Mutating a nanobody against a DUF4157 domain-containing protein

The target is a DUF4157 domain-containing protein from Bacteroidales, possibly one domain of it: MHIIGNKRIPFRGFQAINLFGIVFARRECLPLSAVTINHEKIHTQQMRELAFFPFYLLYVAEWMFKSIRRRSFRQGYLSISFEREAYANQEDLSYLEKRKRWGFVKYM

The starting nanobody, numbered sequentially like the target: QVQLVESGGGLVQAEGSLRLSCLVSGDTSNAISMGWYRQAPGKQREFVARIFVADDIKYADSVRGRFTISKDNSKKTLYLQMGSLQPEDTAVYYCRLLDDKTYWGQGTQVTVSS

This is the structural model for those sequences.
Amino acid sequence: MHIIGNKRIPFRGFQAINLFGIVFARRECLPLSAVTINHEKIHTQQMRELAFFPFYLLYVAEWMFKSIRRRSFRQGYLSISFEREAYANQEDLSYLEKRKRWGFVKYM
Amino acid sequence: QVQLVESGGGLVQAEGSLRLSCLVSGDTSNAISMGWYRQAPGKQREFVARIFVADDIKYADSVRGRFTISKDNSKKTLYLQMGSLQPEDTAVYYCRLLDDKTYWGQGTQVTVSS
């Protein structure tokens, strides 16, 4: 995984953003924890399964849909199938070795 | 800020049961997960069980089938029902809440005698 330290992205209050499998981290948040790195690796695998661009389309669609249902953008974010898979498994550092393709589907 | 207070620990015979409680106070609107960890003397703190905001539940392999995590949002309380207790379950059990930060309780001692 490629991690790029910078001063600009993501916005303050966030540690890192995963853009097409490249993680952009704020310099003040480096080094990223093993748990955070695993979280972003799970997202990179989800992106690869969905050919990157469709991943982002589905992500935003699900985020908006679940934010409306839960009446909160944060609760919607935490309910996105991609995020549920990532948060549920991020502390298992061997998860990607045993993850089956389309692992996020059971969190839909 | 968030505060966590555990209770329900004690001494129990092997094959016995205990129910741990964790009273949560403060602002929990940003919580990602709540869970239980334990630390035996001379060992590192280890994961036991977690419940996420979307109600996904994870258990450590060593406790799956014997322990049950649950929450009661009206009482702001997280529970751990521990059954079929064995001496190796002896540890200090900690409640954890994860949001932007990690919050820990003070711990409650569980001792399982043979």
């Amino acid at each position: 995984m490629h991690i790029i330290g910078n001063k600009r992205i993501p916005f303050r209050g966030f540690q890192a953003i995963n853009l097409f499998g490249i993680v952009f981290a704020r310099r003040e948040c480096l080094p990223l924890s093993a748990v955070t790195i695993n979280h972003e690796k799970i997202h990179t695998q989800q992106m690869r399964e969905l050919a990157f661009f469709p991943f982002y389309l589905l992500y935003v669609a699900e985020w908006m849909f679940k934010s409306i249902r839960r009446r909160s953008f944060r609760q919607g974010y935490l309910s996105i199938s991609f995020e549920r898979e990532a948060y549920a498994n991020q502390e298992d550092l061997s998860y990607l070795e045993k993850r089956k393709r389309w692992g996020f589907v059971k969190y839909m | 800020q968030v505060q966590l207070v555990e209770s329900g620990g004690g001494l129990v015979q092997a094959e016995g049961s205990l129910r741990l409680s964790c009273l949560v106070s403060g602002d929990t609107s940003n919580a990602i997960s709540m869970g239980w960890y334990r630390q035996a003397p001379g060992k590192q703190r280890e994961f036991v069980a977690r419940i996420f905001v979307a109600d996904d539940i994870k258990y450590a392999d060593s406790v799956r089938g014997r322990f049950t995590i649950s929450k009661d949002n009206s009482k702001k309380t997280l529970y751990l029902q521990m059954g079929s207790l064995q001496p190796e379950d002896t540890a200090v059990y900690y409640c954890r809440l994860l949001d932007d930060k990690t919050y820990w309780g003070q711990g409650t001692q569980v001792t399982v005698s043979s």

All structures and changes in binding described here are predicted, not measured.

Step 1. What happens when the nanobody is mutated from alanine 54 to isoleucine and leucine 98 to lysine?

Prediction: Expected affinity increases greatly. In CDR2, Ala54 rests against target Arg84, whereas Ile54 also reaches target Arg70 and Leu78. Lys98 in CDR3 has no stable contact, so better hydrophobic packing at 54 is the likelier explanation, though neither mutation is tested alone. This design becomes the incumbent, the base for further mutations.

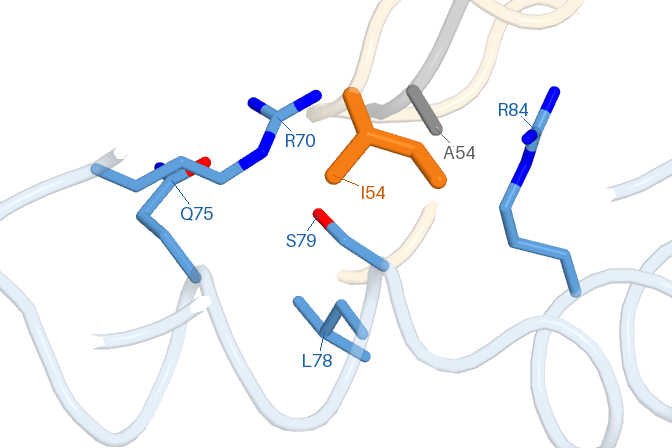
Alanine 54 to isoleucine near target Arg70, Leu78 and Arg84, with the old side chain gray, the new orange and target residues blue. Dashes in these pictures mark polar contacts in a single prediction; a bond that most other predictions lack is treated as absent in the text.

Step 2. What follows from arginine 50 to tyrosine and isoleucine 54 to lysine?

Prediction: Modelled affinity decreases sharply, and no reliable pose emerges. Tyrosine cannot keep the salt bridge from CDR2's Arg50 to target Glu91, and target Arg70 and Arg84 may repel Lys54.

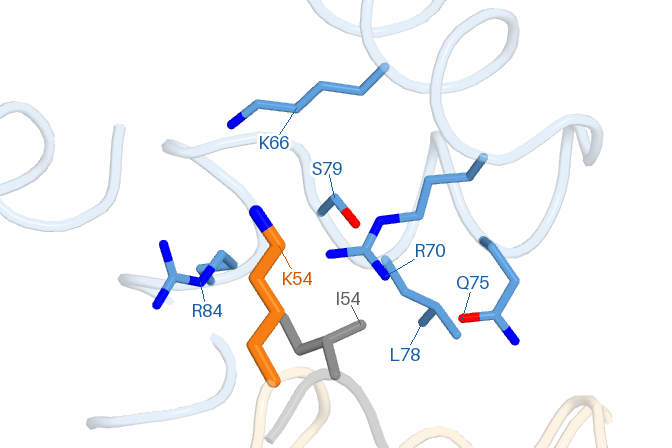
Isoleucine 54 to lysine near target Arg70, Leu78 and Arg84.

Step 3. How about isoleucine 54 to glycine with lysine 98 to aspartate?

Prediction: The pair is expected to reduce affinity greatly. Gly54 loses target Leu78 and only grazes Arg70 and Arg84, while Asp98 puts a negative charge near target Glu91. Both lost packing and repulsion could contribute.

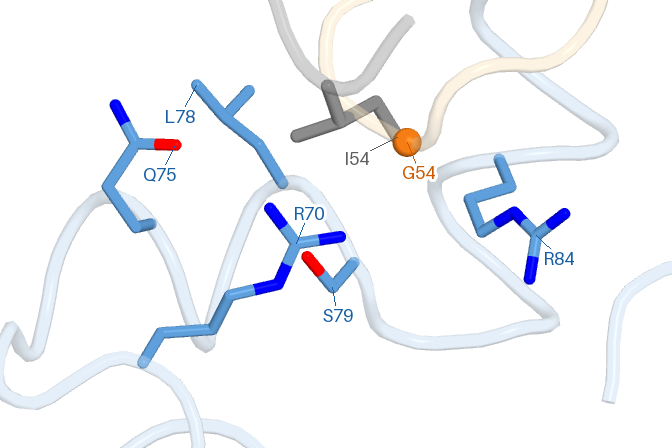
Isoleucine 54 to glycine near target Arg70, Leu78 and Arg84.

Step 4. What do asparagine 30 to glutamate and lysine 58 to tyrosine do?

Prediction: Computed affinity decreases. Glu30 in CDR1 adds a salt bridge to target Arg74. In CDR2, Tyr58 lies against target Tyr87 and Ala88 but lacks lysine's hydrogen bonds to target Asn89 and the Ala88 backbone, a loss that may outweigh the gains.

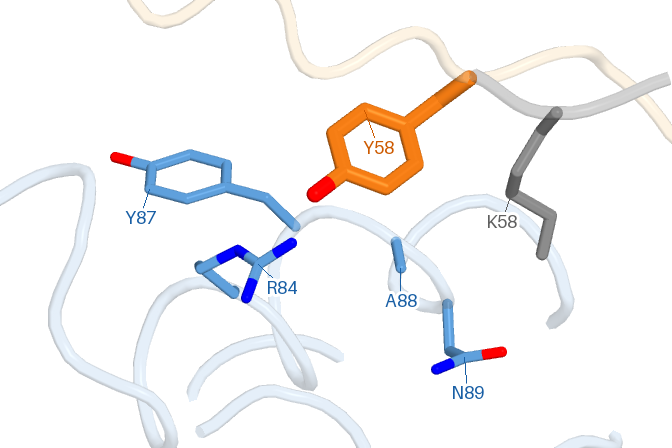
Lysine 58 to tyrosine beside target Tyr87, Ala88 and Asn89.

Step 5. How do isoleucine 54 to tryptophan, aspartate 56 to glycine and lysine 58 to asparagine fare?

Prediction: They are expected to reduce affinity. Despite its bulk, Trp54 retains only target Arg84 among isoleucine's partners. Gly56 gives up CDR2's salt bridge to that arginine, and the shorter Asn58 hardly reaches target Ala88.

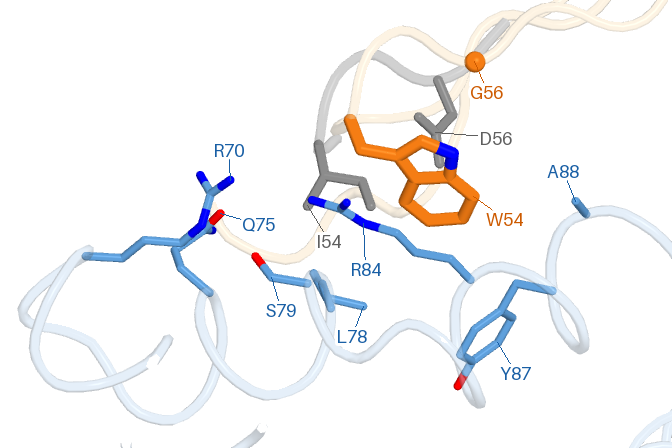
Isoleucine 54 to tryptophan and aspartate 56 to glycine near target Leu78 and Arg84.

Step 6. What about serine 29 to tyrosine, isoleucine 54 to valine and aspartate 56 to glutamate?

Prediction: Expected affinity decreases steeply, with no dependable pose to explain it. Ser29 only brushes target Arg74. Valine may fill less space than Ile54, and glutamate may be too long for the bridge to target Arg84.

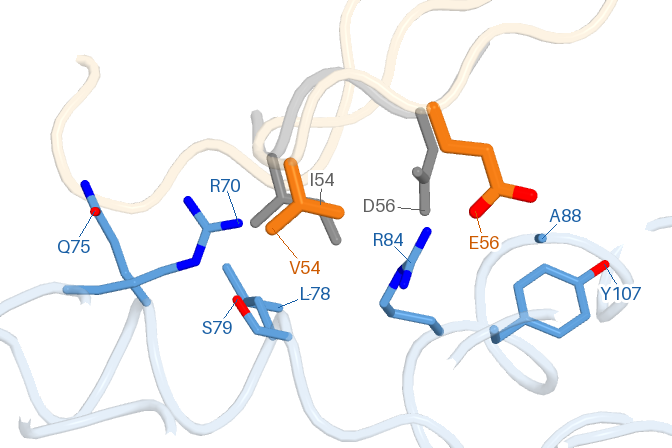
Isoleucine 54 to valine and aspartate 56 to glutamate near target Leu78 and Arg84.

Step 7. What comes of isoleucine 32 to leucine, isoleucine 54 to valine and aspartate 56 to leucine?

Prediction: A large decrease in affinity is expected, and the nanobody's placement is uncertain. Leu56 has no charge to pair with target Arg84, and reshaping CDR1's Ile32 may disturb its fit against target Tyr87.

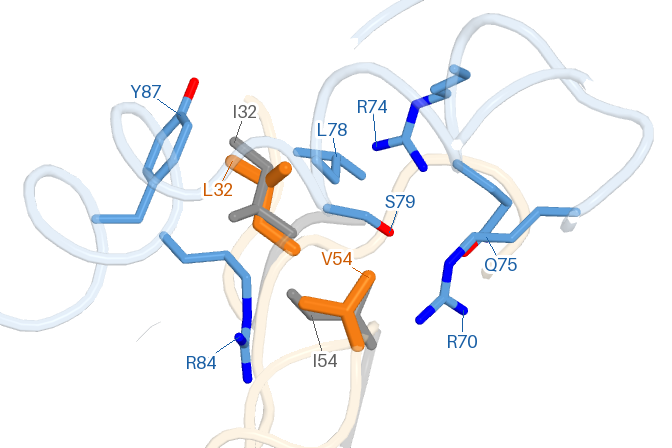
Isoleucine 54 to valine and isoleucine 32 to leucine near target Leu78 and Tyr87.

Step 8. What is the effect of aspartate 56 to serine and arginine 96 to methionine?

Prediction: Computed affinity decreases greatly. There is no trustworthy pose, plausibly because neutral side chains cannot replace the salt bridges from Asp56 to target Arg84 and from CDR3's Arg96 to target Glu91.

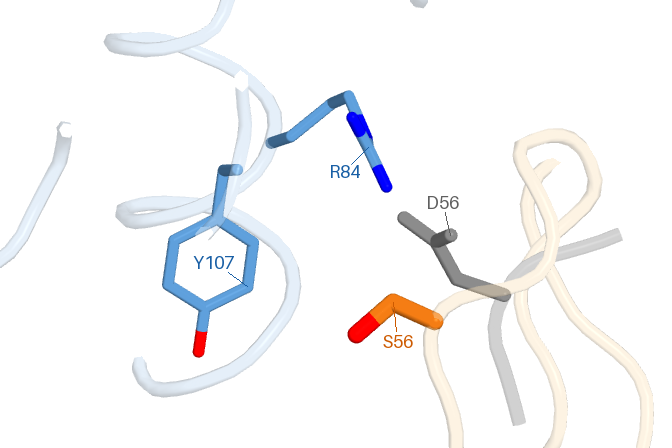
Aspartate 56 to serine beside target Arg84 and Tyr107.

Step 9. How does phenylalanine 52 to tyrosine combine with isoleucine 54 to glycine?

Prediction: The combination is expected to reduce affinity sharply. In CDR2, Tyr52 keeps the ring against target Tyr87 and Ala88 and adds a hydrogen bond to the latter's backbone. That apparently cannot offset the packing lost with Gly54.

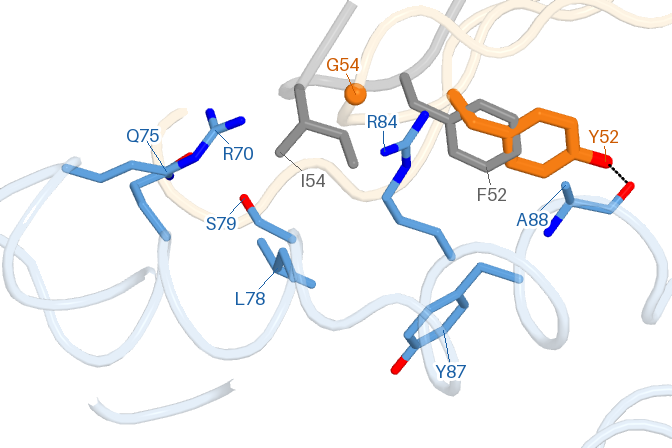
Phenylalanine 52 to tyrosine and isoleucine 54 to glycine near target Arg84, Tyr87 and Ala88.

Step 10. What results from phenylalanine 52 to leucine and lysine 58 to aspartate?

Prediction: Modelled affinity decreases steeply, and the pose is unresolved. Leucine may cover target Tyr87 less well than Phe52, while aspartate cannot donate Lys58's hydrogen bond to the target's Ala88 backbone.

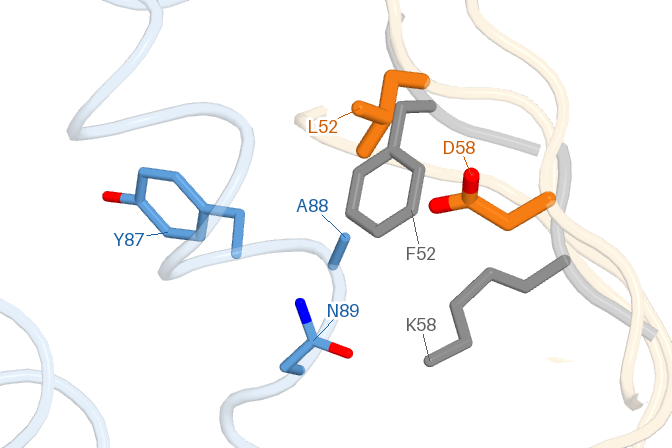
Phenylalanine 52 to leucine and lysine 58 to aspartate beside target Tyr87, Ala88 and Asn89.

Step 11. What about aspartate 56 to asparagine, lysine 58 to tyrosine and arginine 96 to leucine?

Prediction: These are expected to reduce affinity greatly. The nanobody shifts, with Tyr58 touching target Ala88 without lysine's hydrogen bonds. Asn56 and Leu96 forfeit the salt bridges to target Arg84 and Glu91, probably adding to the cost.

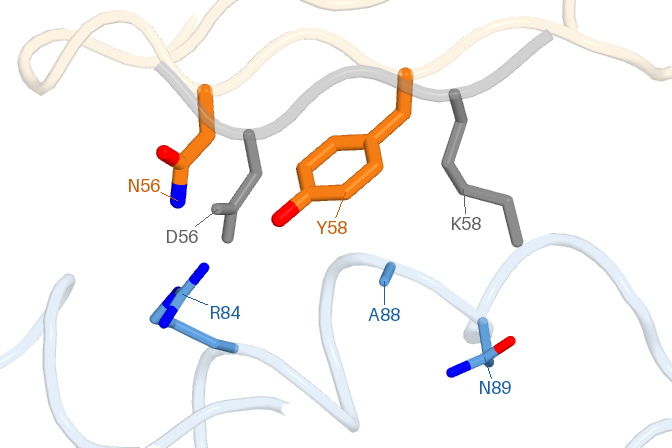
Lysine 58 to tyrosine and aspartate 56 to asparagine beside target Arg84, Ala88 and Asn89.

Step 12. How do asparagine 30 to glutamine, isoleucine 32 to phenylalanine and aspartate 56 to tyrosine fare?

Prediction: Expected affinity decreases sharply, without a credible pose. Tyr56 removes the charge facing target Arg84, and Phe32 may crowd target Tyr87. The effect on position 30's backbone hydrogen bond with target Arg74 is unknown.

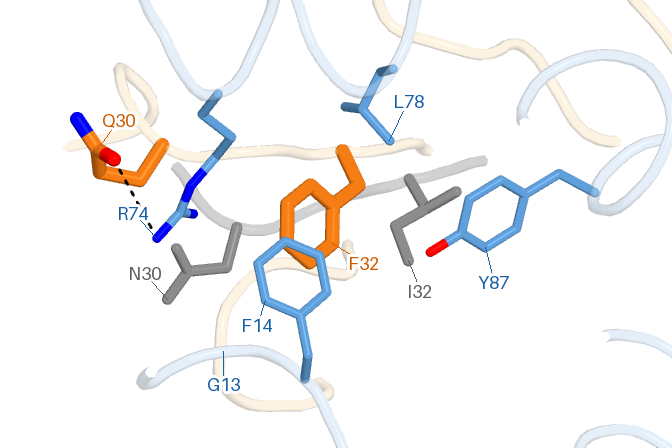
Isoleucine 32 to phenylalanine and asparagine 30 to glutamine near target Arg74, Leu78 and Tyr87.

Step 13. What do serine 29 to proline and arginine 96 to tyrosine do?

Prediction: A large decrease in affinity is predicted. Pro29, like serine, only skims target Arg74, but nanobody Ala31 loses its backbone hydrogen bond there, perhaps because proline constrains the loop. Tyr96 also drops the salt bridge to target Glu91.

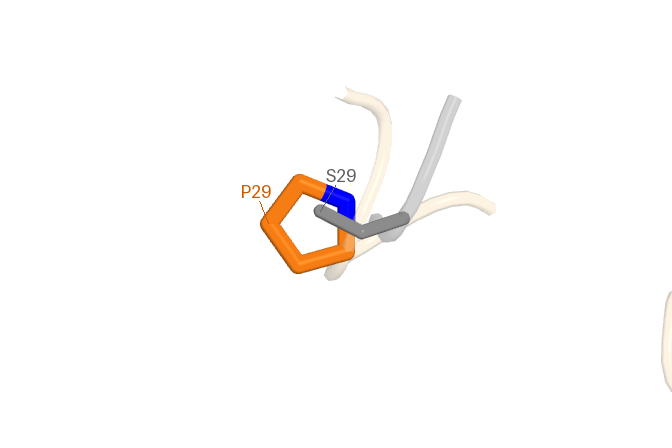
Serine 29 to proline, with no target residue near enough to draw.

Step 14. What follows from isoleucine 32 to valine, phenylalanine 52 to methionine and lysine 58 to histidine?

Prediction: Together they are expected to enhance affinity. Val32 contacts target Leu78 instead of Tyr87, Met52 keeps target Tyr87 but not Ala88, and His58 trades lysine's hydrogen bonds for packing against both. Nanobody Arg50 gains a hydrogen bond to the target's Tyr87 backbone, framework Phe47 meets target Glu91, and Ile54 reaches target Gln75. This repacking seems to outweigh losing the nanobody's Arg96 salt bridge and Ala31 hydrogen bond. All three mutations enter the incumbent.

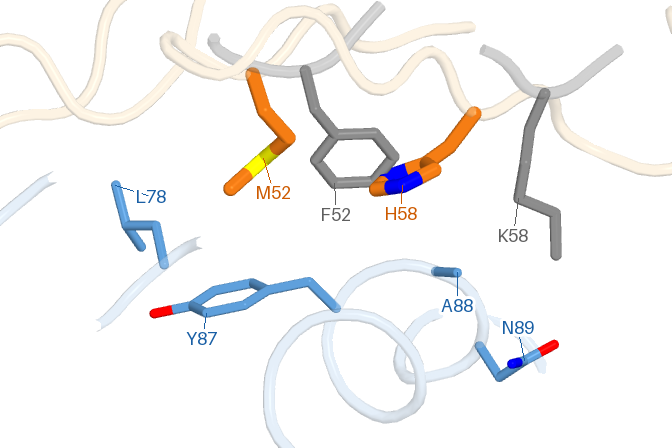
Lysine 58 to histidine and phenylalanine 52 to methionine beside target Tyr87 and Ala88.

Step 15. How about arginine 50 to valine with isoleucine 54 to tyrosine?

Prediction: Computed affinity decreases greatly, leaving no reliable pose. Valine cannot reproduce Arg50's polar bonds to target Glu91 and Tyr87, and a tyrosine ring may fit poorly where Ile54 sits.

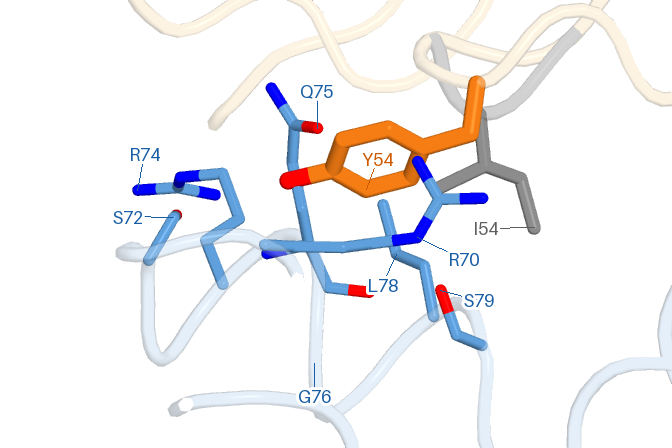
Isoleucine 54 to tyrosine, overlaid on the incumbent's pose, near target Arg70, Gln75 and Leu78.

Step 16. What comes of aspartate 56 to leucine and histidine 58 to lysine?

Prediction: The pair is expected to reduce affinity steeply. In a shifted pose, Leu56 takes over histidine's contacts with target Tyr87 and Ala88, and Lys58 pairs with target Glu91. These apparently do not repay losing the bridge to target Arg84 and Ile54's contact with target Arg70.

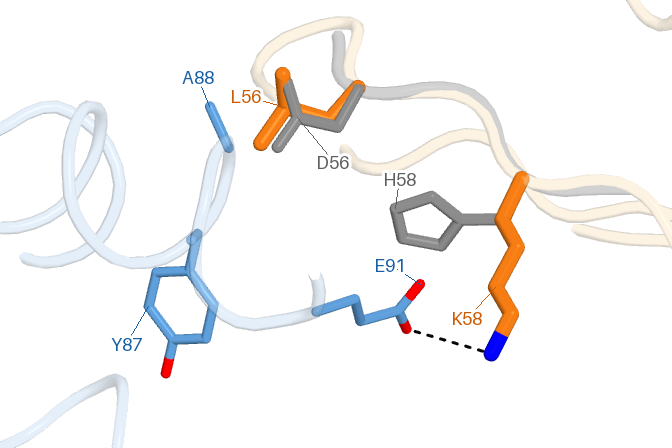
Histidine 58 to lysine and aspartate 56 to leucine near target Tyr87, Ala88 and Glu91, with the incumbent overlaid on the new pose.

Step 17. What results from isoleucine 54 to aspartate and aspartate 56 to glutamate?

Prediction: Modelled affinity decreases sharply, and placement is uncertain. Although target arginines flank Ile54, that site probably favors nonpolar packing over charge pairing. Glu56 may also misalign the bridge to target Arg84.

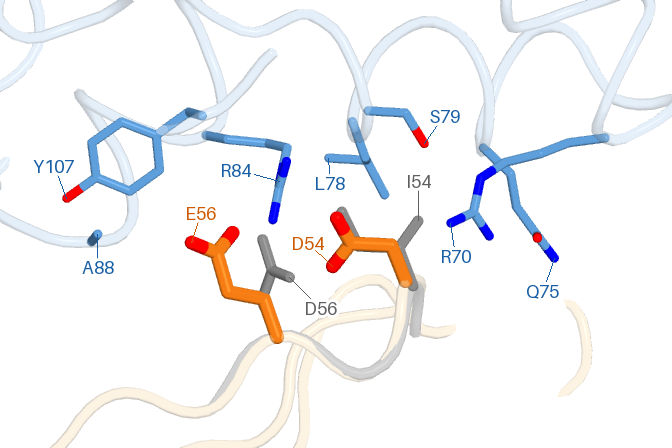
Isoleucine 54 to aspartate and aspartate 56 to glutamate, overlaid on the incumbent's pose, near target Arg70 and Arg84.

Step 18. What about isoleucine 54 to tyrosine, aspartate 56 to tryptophan and histidine 58 to methionine?

Prediction: Expected affinity decreases greatly, with no convincing pose. The charge facing target Arg84 and the ring against target Tyr87 both go, and the bulky aromatics may crowd CDR2.

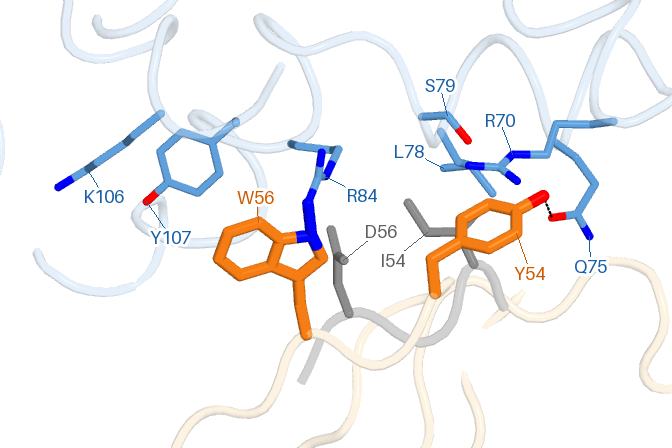
Isoleucine 54 to tyrosine and aspartate 56 to tryptophan near target Leu78, Arg84 and Tyr107.

Step 19. How do asparagine 30 to aspartate, valine 32 to isoleucine and histidine 58 to lysine fare?

Prediction: They are expected to reduce affinity sharply. Asp30 makes a backbone hydrogen bond with target Arg74, Ile32 returns to target Tyr87, and Lys58 again bonds to the target's Ala88 backbone. However, target Glu91 loses nanobody Arg50's salt bridge and Phe47's packing, which may explain the decline.

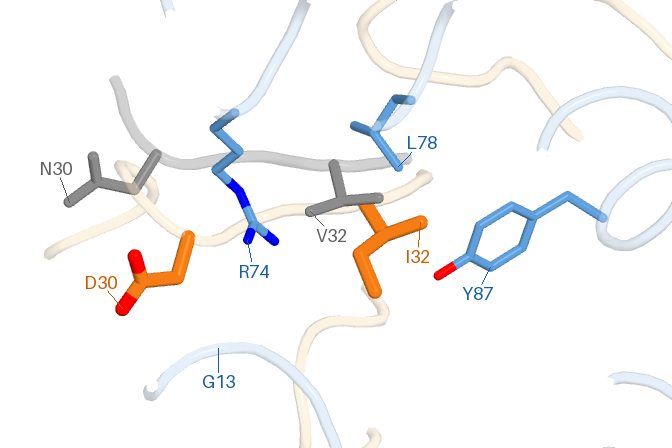
Valine 32 to isoleucine and asparagine 30 to aspartate near target Arg74, Leu78 and Tyr87.

The best design is the incumbent from step 14, carrying Val32, Met52, Ile54, His58 and Lys98, with predicted affinity far above the start: QVQLVESGGGLVQAEGSLRLSCLVSGDTSNAVSMGWYRQAPGKQREFVARIMVIDDIHYADSVRGRFTISKDNSKKTLYLQMGSLQPEDTAVYYCRLKDDKTYWGQGTQVTVSS

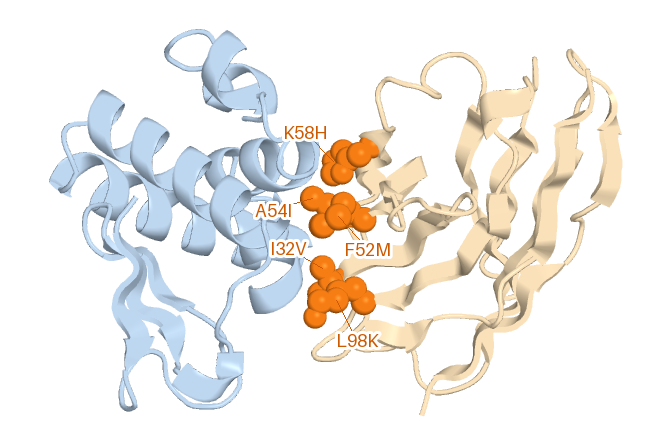
The final complex, with the target pale blue, the nanobody pale orange and side chains changed from the start as orange spheres.

The predictions favor an interface carried by CDR2, although mutations always come in groups, so individual roles are inferred. Position 54 suits a medium, branched hydrophobic side chain, isoleucine, among target Arg70, Gln75, Leu78 and Arg84. Nanobody Asp56 and Arg50 supply complementary charges for target Arg84 and Glu91. Val32, Met52 and His58 work as a set, offering moderately sized packing surfaces to target Leu78, Tyr87 and Ala88.

The predictions disfavor glycine, charged residues or large aromatics at 54, and every tested replacement of Arg50 or Asp56, even glutamate for aspartate. Designs replacing nanobody Arg96 also fare poorly, though the best design lacks its salt bridge. Avoid adding new polar contacts at the expense of the central packing and charge pairs.